Researcher: The target is a broad-specificity NMP kinase from Propionibacteriales.

Target sequence: MSEPTDAVVPFLFVSGPPGVGKTAVSWEIFDELVRRGDRPALVDLDLLGASWPVPEDDPFNERLKATNLGAMWRNFHASGVRRLIAAGVIENGAILRAYADAVPGAVPVLCRLTAREDVLRSRIVGRGREHGDDVEKLAQRAIYLRDELGRHDGADFWVDTDERDIAEVARLVISNAEERWLPVSRSAG

Starting binder: HSRRAVIRAELESLIQALRETGNEEGLEPVSEFFREVFEENPNSDDDVEEAVYRFVQRLGQSQS

Modelled complex:
């Protein structure tokens, strides 16, 4: 009998606090992978949990997000997609595993984007999406998350976005992630 | 591979997923948003990324 296909699905998570540039970097990564001839899909994790009611023990609806991701992956794969990029906050390894388990053959790599507090505040203000008290509320969440993610998210690597443009950040993220998807090296021989 | 086309594909896939999981409460607003952005104004240059951001904010689901 023929051996089953062992298709590997590179699955990159671009995480970090509000204001760090997750969306912009994720699009640049997507664009670069397409230019290289890859067939990625890019998903926004916040969009995947659009359902009510939200469970008390899962306030970001992450279990539903993983279920929806699995169904979406089947659709993407049928359309020729062979790798994934997910933009969104990943707080710990259990959540990462839940998303990865939804995608058969996934090899997850978690990148945390980082920035200084003043840079996060400046980016939140400058993008102009929040008004009044919501600016400070989001800035406070961004600082809190930056610190909590740095302690607990289990990221495979991090990329500092201070003083770097989006294209440079994207190149660094791709380079580091690609090293983790390489087959087991024969260099030990 | 315009960003508009990529976002369209993500939403199409999400709509299919909501049907498969039987999530009618999520399916209706996502389908209405999709129709509004992609069917009623198919050649629009409107900022789809901003529209998606505002849609996610209305649902109260944003982690980002």
């Amino acid at each position: 009998m023929s051996e089953p296909t062992d298709a590997v699905v590179p699955f990159l998570f671009v995480s970090g606090p509000p204001g760090v540039g997750k969306t912009a970097v994720s699009w640049e990564i997507f664009d670069e992978l397409v230019r290289r001839g890859d067939r990625p899909a890019l998903v926004d994790l916040d969009l995947l949990g659009a359902s009510w009611p939200v469970p008390e023990d899962d306030p970001f609806n992450e279990r539903l997000k993983a279920t929806n991701l699995g169904a979406m992956w089947r659709n993407f794969h049928a359309s020729g997609v062979r790798r994934l990029i997910a933009a969104g906050v990943i707080e710990n390894g259990a959540i990462l595993r839940a998303y990865a388990d939804a995608v058969p053959g996934a090899v997850p790599v978690l990148c945390r984007l980082t920035a200084r507090e003043d840079v996060l505040r400046s980016r939140i203000v400058g993008r102009g999406r929040e008004h009044g008290d919501d600016v400070e509320k989001l800035a406070q969440r961004a600082i809190y998350l930056r610190d909590e993610l740095g302690r607990h998210d289990g990221a495979d690597f991090w990329v500092d976005t201070d003083e770097r443009d989006i294209a440079e950040v994207a190149r660094l993220v791709i380079s580091n992630a690609e090293e983790r998807w390489l087959p087991v090296s024969r260099s030990a021989g | 591979h315009s960003r508009r086309a990529v976002i369209r594909a993500e939403l199409e896939s999400l709509i299919q997923a909501l049907r498969e999981t039987g999530n009618e409460e999520g399916l209706e607003p996502v389908s209405e948003f999709f129709r509004e952005v992609f069917e009623e104004n198919p050649n629009s240059d409107d900022d789809v990324e901003e529209a998606v951001y505002r849609f996610v904010q209305r649902l109260g689901q944003s982690q980002s």

Modeller: All structures and binding outcomes here are computed, not measured.

Researcher: What does the first trial, R3V/Y53D/Q63K, do to the starting binder?

Modeller: Predicted binding is much weaker, and the variant cannot be placed reliably. In the starting binder, R3 in helix 1 lies against the target's W27, and Y53 in helix 3 rests on the target's R129 and hydrogen-bonds to its E130. Q63, in the tail, bonds to target residues D46, E62, K65 and R141. Three separate sites change together, so no single mutation can be blamed.

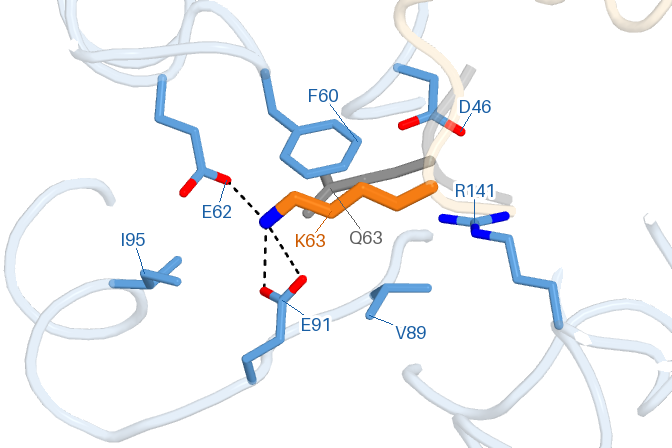
Q63K near target residues D46, F60, E62 and R141, with the old side chain gray, the new one orange and the target's residues blue. Here and below, any dashes link polar atoms that lie close in one sampled model; the description keeps to bonds found in a majority of the models.

Researcher: What about R3Y/L14Y/Q63M?

Modeller: Predicted affinity decreases sharply, again with no trustworthy pose. The binder's L14 normally nestles among the target's L47, L48, N68 and M72, where tyrosine may be too bulky. Methionine at 63 also lacks glutamine's hydrogen-bonding amide, and R3 changes too, so the cause is uncertain.

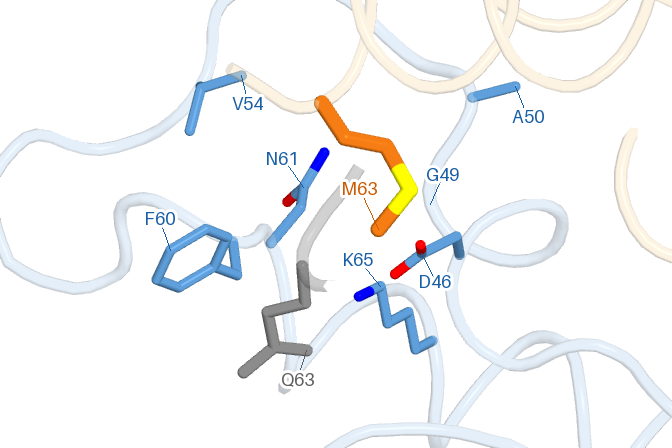
Q63M, laid onto the earlier pose, near target residues D46, F60 and K65.

Researcher: And R3E/E25M/E50Y?

Modeller: This is expected to hurt badly, and the binder's position is unresolved. Tyrosine cannot keep the salt bridge from the binder's E50 to the target's R129, and R3E reverses a charge beside the target's W27. The binder's E25, in helix 2, only grazed the target. All three trials so far replace R3, though never alone.

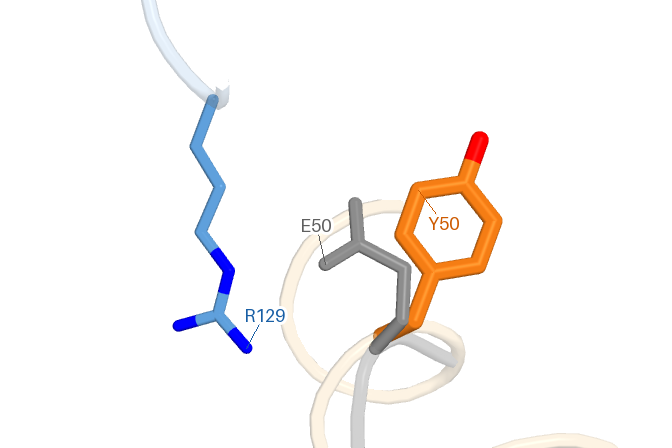
E50Y, laid onto the earlier pose, beside the target's R129.

Researcher: How does S13K/V52A/L59V fare?

Modeller: Predicted binding is far weaker, with no dependable pose, so the starting binder remains the reference. Its small S13 fits against the target's M72 and F76 and hydrogen-bonds to N75, a spot that a long, charged lysine may not suit. The other mutations shorten the binder's V52, faintly touching the target's D44, and L59, which meets the target's A50.

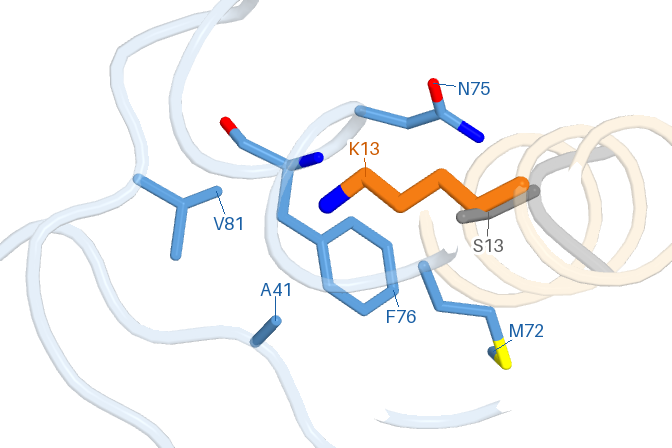
S13K, laid onto the earlier pose, near target residues M72, N75 and F76.

Researcher: What happens with L59M/Q61G/Q63N in the tail?

Modeller: Predicted affinity increases, and this becomes the reference. M59 reaches the target's S51 as well as A50. G61 gives up glutamine's contact with the target's V54 but makes a backbone hydrogen bond to its K65. N63 keeps the contacts with the target's D46, F60 and V89, while its side chain bonds to E91 and R141 instead of E62 and K65. Flexible glycine and a shorter amide may help the tail settle, though their contributions cannot be separated.

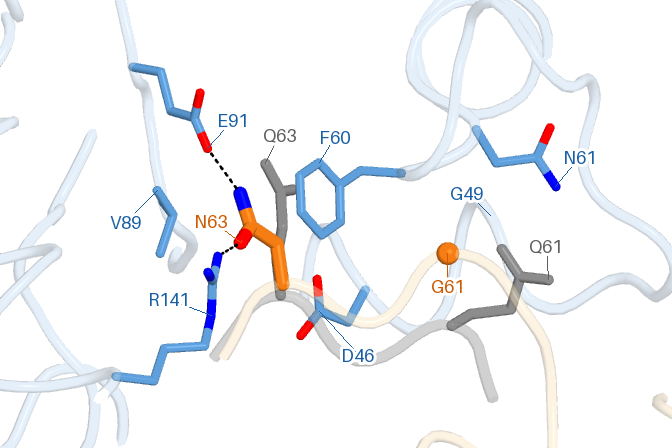
Q63N and Q61G near target residues D46, F60, V89, E91 and R141.

Researcher: With those in place, what does L11V/T21N do?

Modeller: It is expected to help, and both mutations join the reference. The contacts do not explain why. In helix 1, V11 only brushes the target's L47, which leucine sat against, and N21 lightly touches the target's T67 and N68, where threonine grazed T67. The binder's H1 also loses contact with the target's V34.

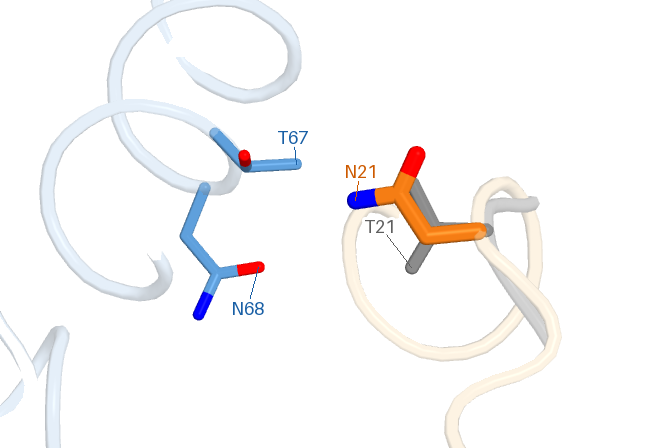
T21N beside the target's T67 and N68.

Researcher: Next is Q16H/E25Y.

Modeller: Predicted binding is about the same, so the reference stays. Histidine at 16 loses glutamine's hydrogen bond to the target's N75, which suggests that bond is dispensable. Tyrosine at 25 merely skims the target's S51 and W52, much as glutamate did.

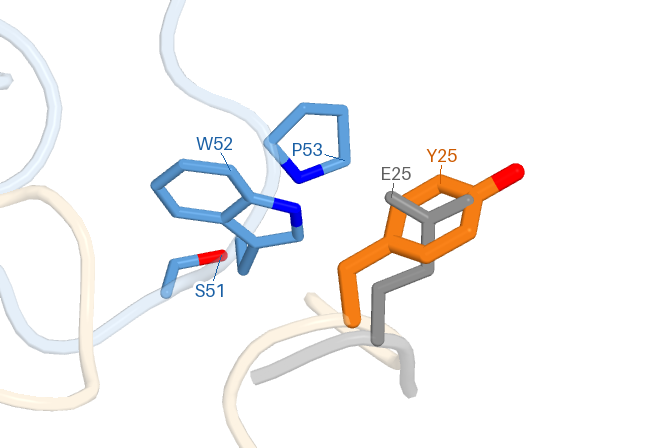
E25Y near the target's S51, W52 and P53.

Researcher: What comes of V56T/S62F?

Modeller: Predicted binding is stronger, making this the new reference. Threonine at 56, in helix 3, is close to valine in shape and keeps its contacts with the target's D46 and L47. F62 trades serine's hydrogen bond to D46 for packing against that residue. Elsewhere, the binder's R3 gains a salt bridge to the target's D31, and its E25 and G26 engage the target's W52 and S51. The benefit may come from a better overall seating, with neither mutation tested alone.

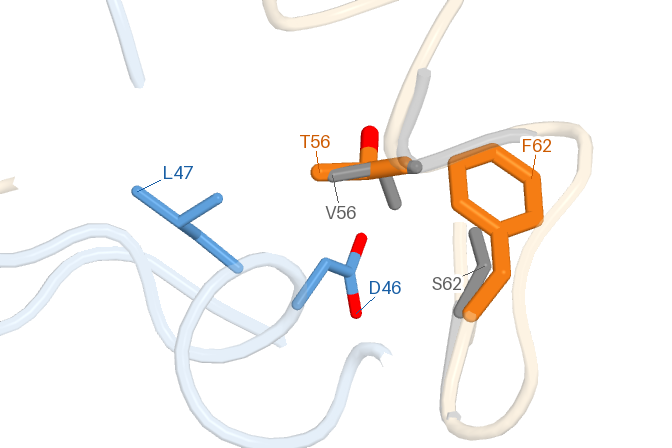
V56T and S62F beside the target's D46 and L47.

Researcher: How about L18Q/N21D?

Modeller: Predicted affinity drops steeply. Both helix 1 positions touch the target only lightly before and after, around its N68. Yet the binder's Q16 loses its bond to the target's N75, and its E25 and R58 lose their hold on the target's W52. Perhaps L18 supports the binder's own fold, or a negative charge at 21 is unfavorable.

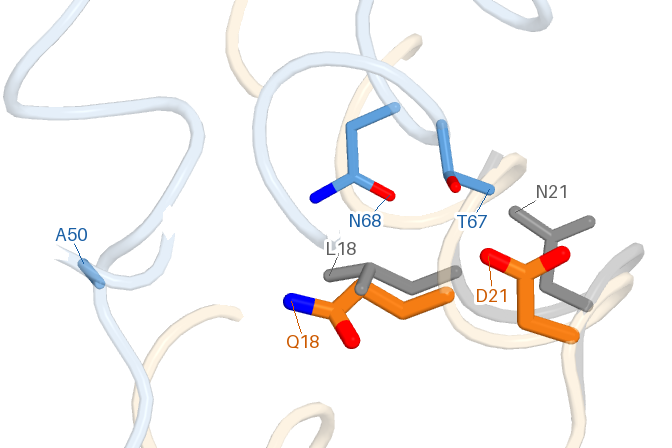
N21D and L18Q near the target's A50, T67 and N68.

Researcher: And R54Q/Q57K, in helix 3?

Modeller: Predicted affinity is essentially unchanged. Q54 keeps the hydrogen bond to the backbone of the target's R129 but loses arginine's packing there. K57 forms salt bridges with the target's E130 and D134, where glutamine just grazed E130, and the binder's Y53 gains packing against E130. The changes may cancel, or the salt bridges may be worth little because water competes for those charges.

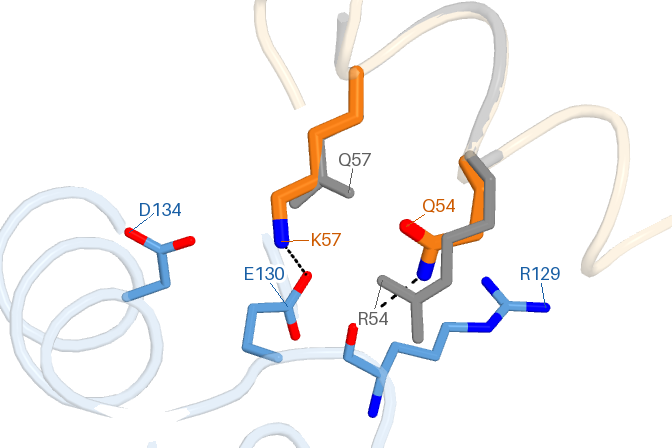
Q57K and R54Q near the target's R129, E130 and D134.

Researcher: What does H1M/E25T/Q57K give?

Modeller: Predicted binding stays level with the reference. M1 makes no lasting contact, whereas histidine touched the target's F30. T25 replaces glutamate's packing against the target's W52 with hydrogen bonds to S51 and the W52 backbone. K57 again pairs with the target's E130 and D134, without a net gain.

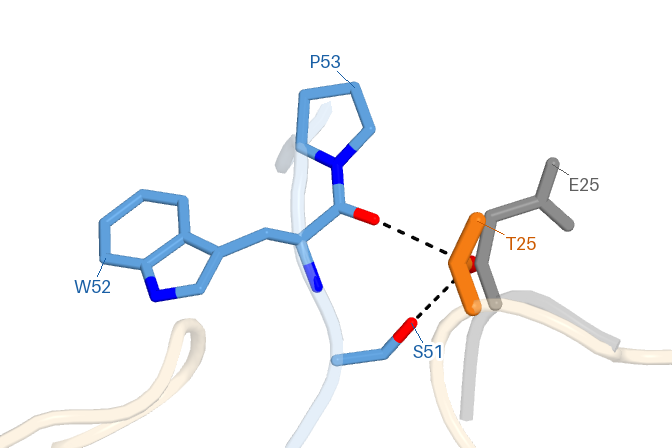
E25T beside the target's S51, W52 and P53.

Researcher: Suppose the mutations are E25T/Q57K/R58K.

Modeller: They are expected to make little difference. T25 repeats its hydrogen bonds, and K57 pairs with the target's E130. At 58, in helix 3, the bond to the target's W52 comes from the binder's backbone, so lysine can keep it. With H1 retained and still no gain, H1M probably was not masking a benefit before.

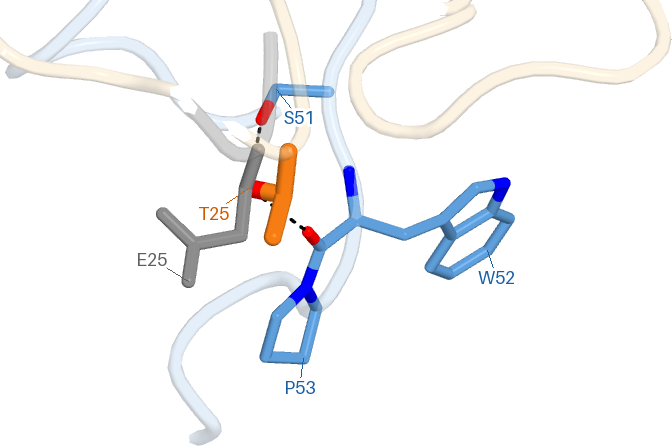
E25T near target residues S51, W52 and P53.

Researcher: What is the outcome for P29L/R58K?

Modeller: This pair is expected to hurt. Neither proline nor leucine at 29, in helix 2, steadily touches the target, and K58 now loses the backbone bond to the target's W52. The binder's E25, G26 and M59 also lose contacts with the target's S51 and W52. Since R58K was tolerated in the previous trial, removing the proline may shift helix 2, at least in this combination.

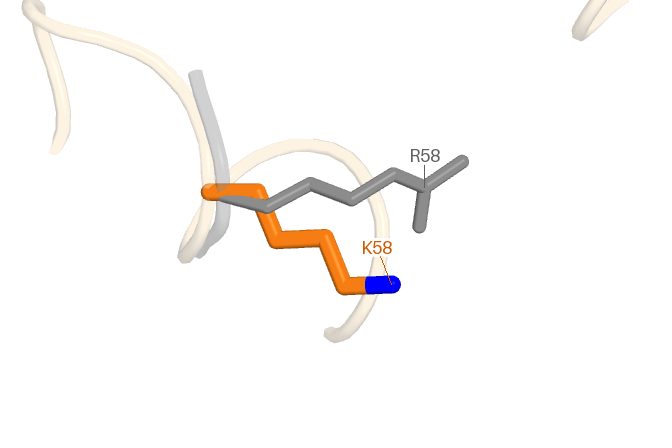
R58K, with no target residue close enough to be drawn.

Researcher: And Q16D/E25T/Q57K?

Modeller: Predicted affinity holds about steady. The shorter D16 gives up glutamine's hydrogen bond and close contact with the target's N75, while T25 and K57 bond as before to the target's S51, W52 and E130. As with histidine, losing the bond at 16 carries no evident cost.

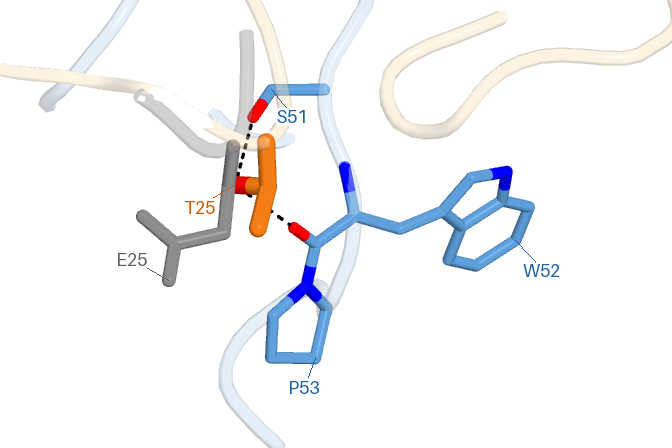
E25T next to the target's S51, W52 and P53.

Researcher: What about R54Q/R58K?

Modeller: It is expected neither to help nor to hurt. Q54 now only brushes the target's R129, without arginine's hydrogen bond, and K58 keeps its backbone bond to the target's W52. Neither arginine side chain seems essential, even without K57 to compensate.

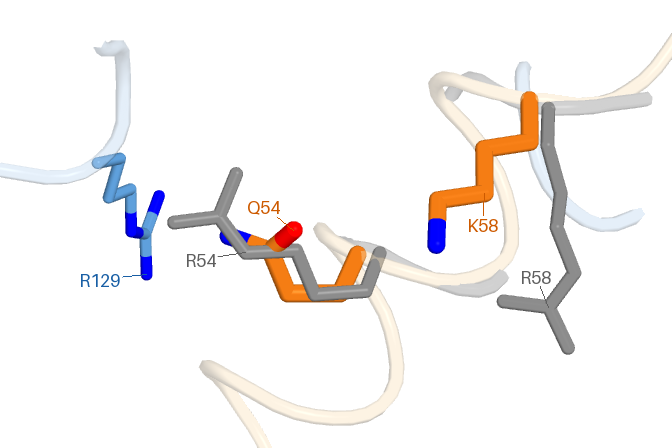
R58K and R54Q, with the target's R129.

Researcher: How does P29L/Q57K compare?

Modeller: Predicted binding is similar to the reference. L29 now rests against the target's S51, which proline did not, and K57 pairs with the target's E130, although the binder's M59 loses contact with the target's W52. P29L and R58K have each been tolerated with other partners, so their earlier loss seems specific to the combination.

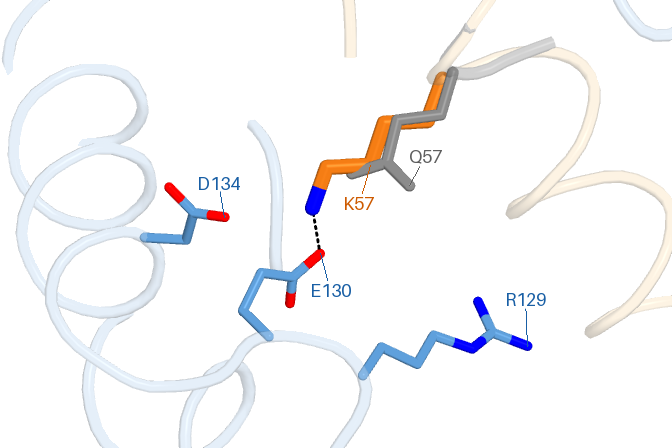
Q57K near the target's R129, E130 and D134.

Researcher: What does Q16D/G61P do?

Modeller: Predicted affinity decreases greatly. D16 again only skims the target's N75. P61 keeps the backbone bond to the target's K65 and adds contacts with its G49, F60 and N61. However, the binder's G26, R58 and G60 lose their backbone bonds to the target's S51 and W52. Q16D was tolerated earlier, so proline is the likelier cause: its rigid ring may force the tail out of register with that target loop.

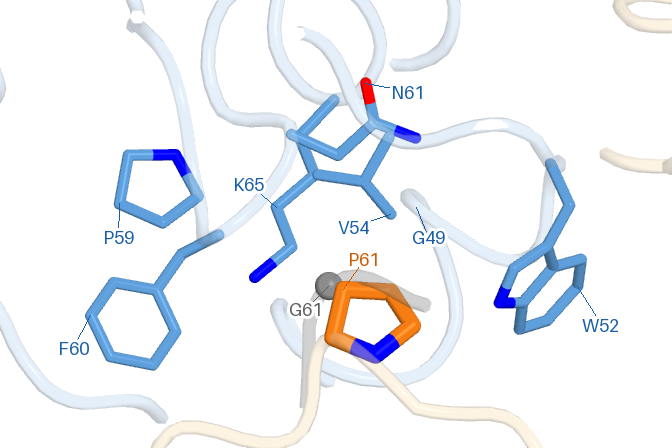
G61P among target residues G49, W52, F60, N61 and K65.

Researcher: And Q16D/R54Q/R58K?

Modeller: Predicted binding is roughly unchanged. D16 and Q54 lose their hydrogen bonds to the target's N75 and R129, the binder's S13 also loses its bond to N75, and K58 keeps its backbone bond to the target's W52. Q16D is tolerated again, which points further toward proline in the previous trial.

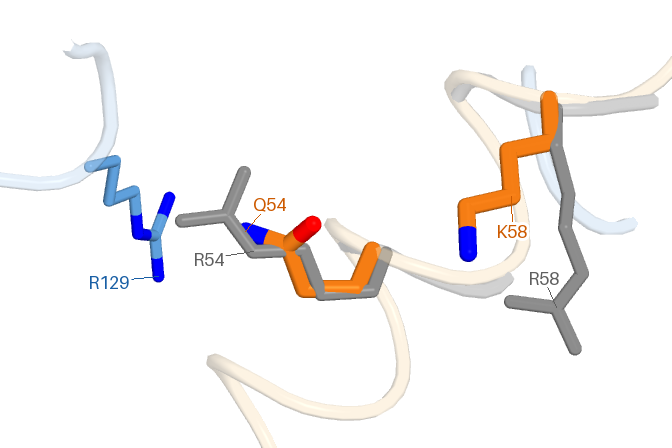
R58K and R54Q, shown with target residue R129.

Researcher: Which design is best overall?

Modeller: The reference established by V56T/S62F. It carries L11V/T21N/V56T/L59M/Q61G/S62F/Q63N, and its predicted binding is much stronger than the starting binder's, with a confidently modelled interface.

Final binder: HSRRAVIRAEVESLIQALRENGNEEGLEPVSEFFREVFEENPNSDDDVEEAVYRFTQRMGGFNS

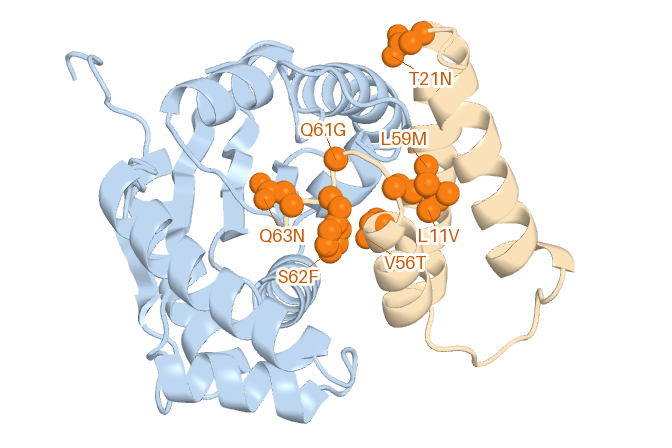
The final complex, with the target pale blue, the binder pale orange and side chains that differ from the start as orange spheres.

Researcher: What does this target want from a binder?

Modeller: The predictions favor a closely fitted helix 1. The binder's V6 and I7 offer nonpolar surface to the target's W27, R3 lies against W27 and pairs with the target's D31, and E10 bonds to the backbone of the target's D44. A small S13 and an aliphatic L14 fit around the target's M72. On helix 3, the binder's acidic E50 and aromatic Y53 engage the target's R129, while F55 and T56 cover the target's L47. These preferences rest on modelled contacts and combined mutations, not isolated tests.

In the tail, the predictions favor methionine at 59, glycine at 61, phenylalanine at 62 and asparagine at 63, fitted around the target's D46, its A50 to W52 loop and its R141. Backbone bonds to that loop appear important, since some are lost in every variant of the final design with weaker predicted binding.

The predictions argue against proline at 61, L18Q with N21D, P29L with R58K, and the combinations that replace R3, S13, L14, E50 or Y53. Binder positions 1, 16, 25, 54 and 57 look tolerant, and adding hydrogen bonds at 25 or salt bridges at 57 brings no predicted gain.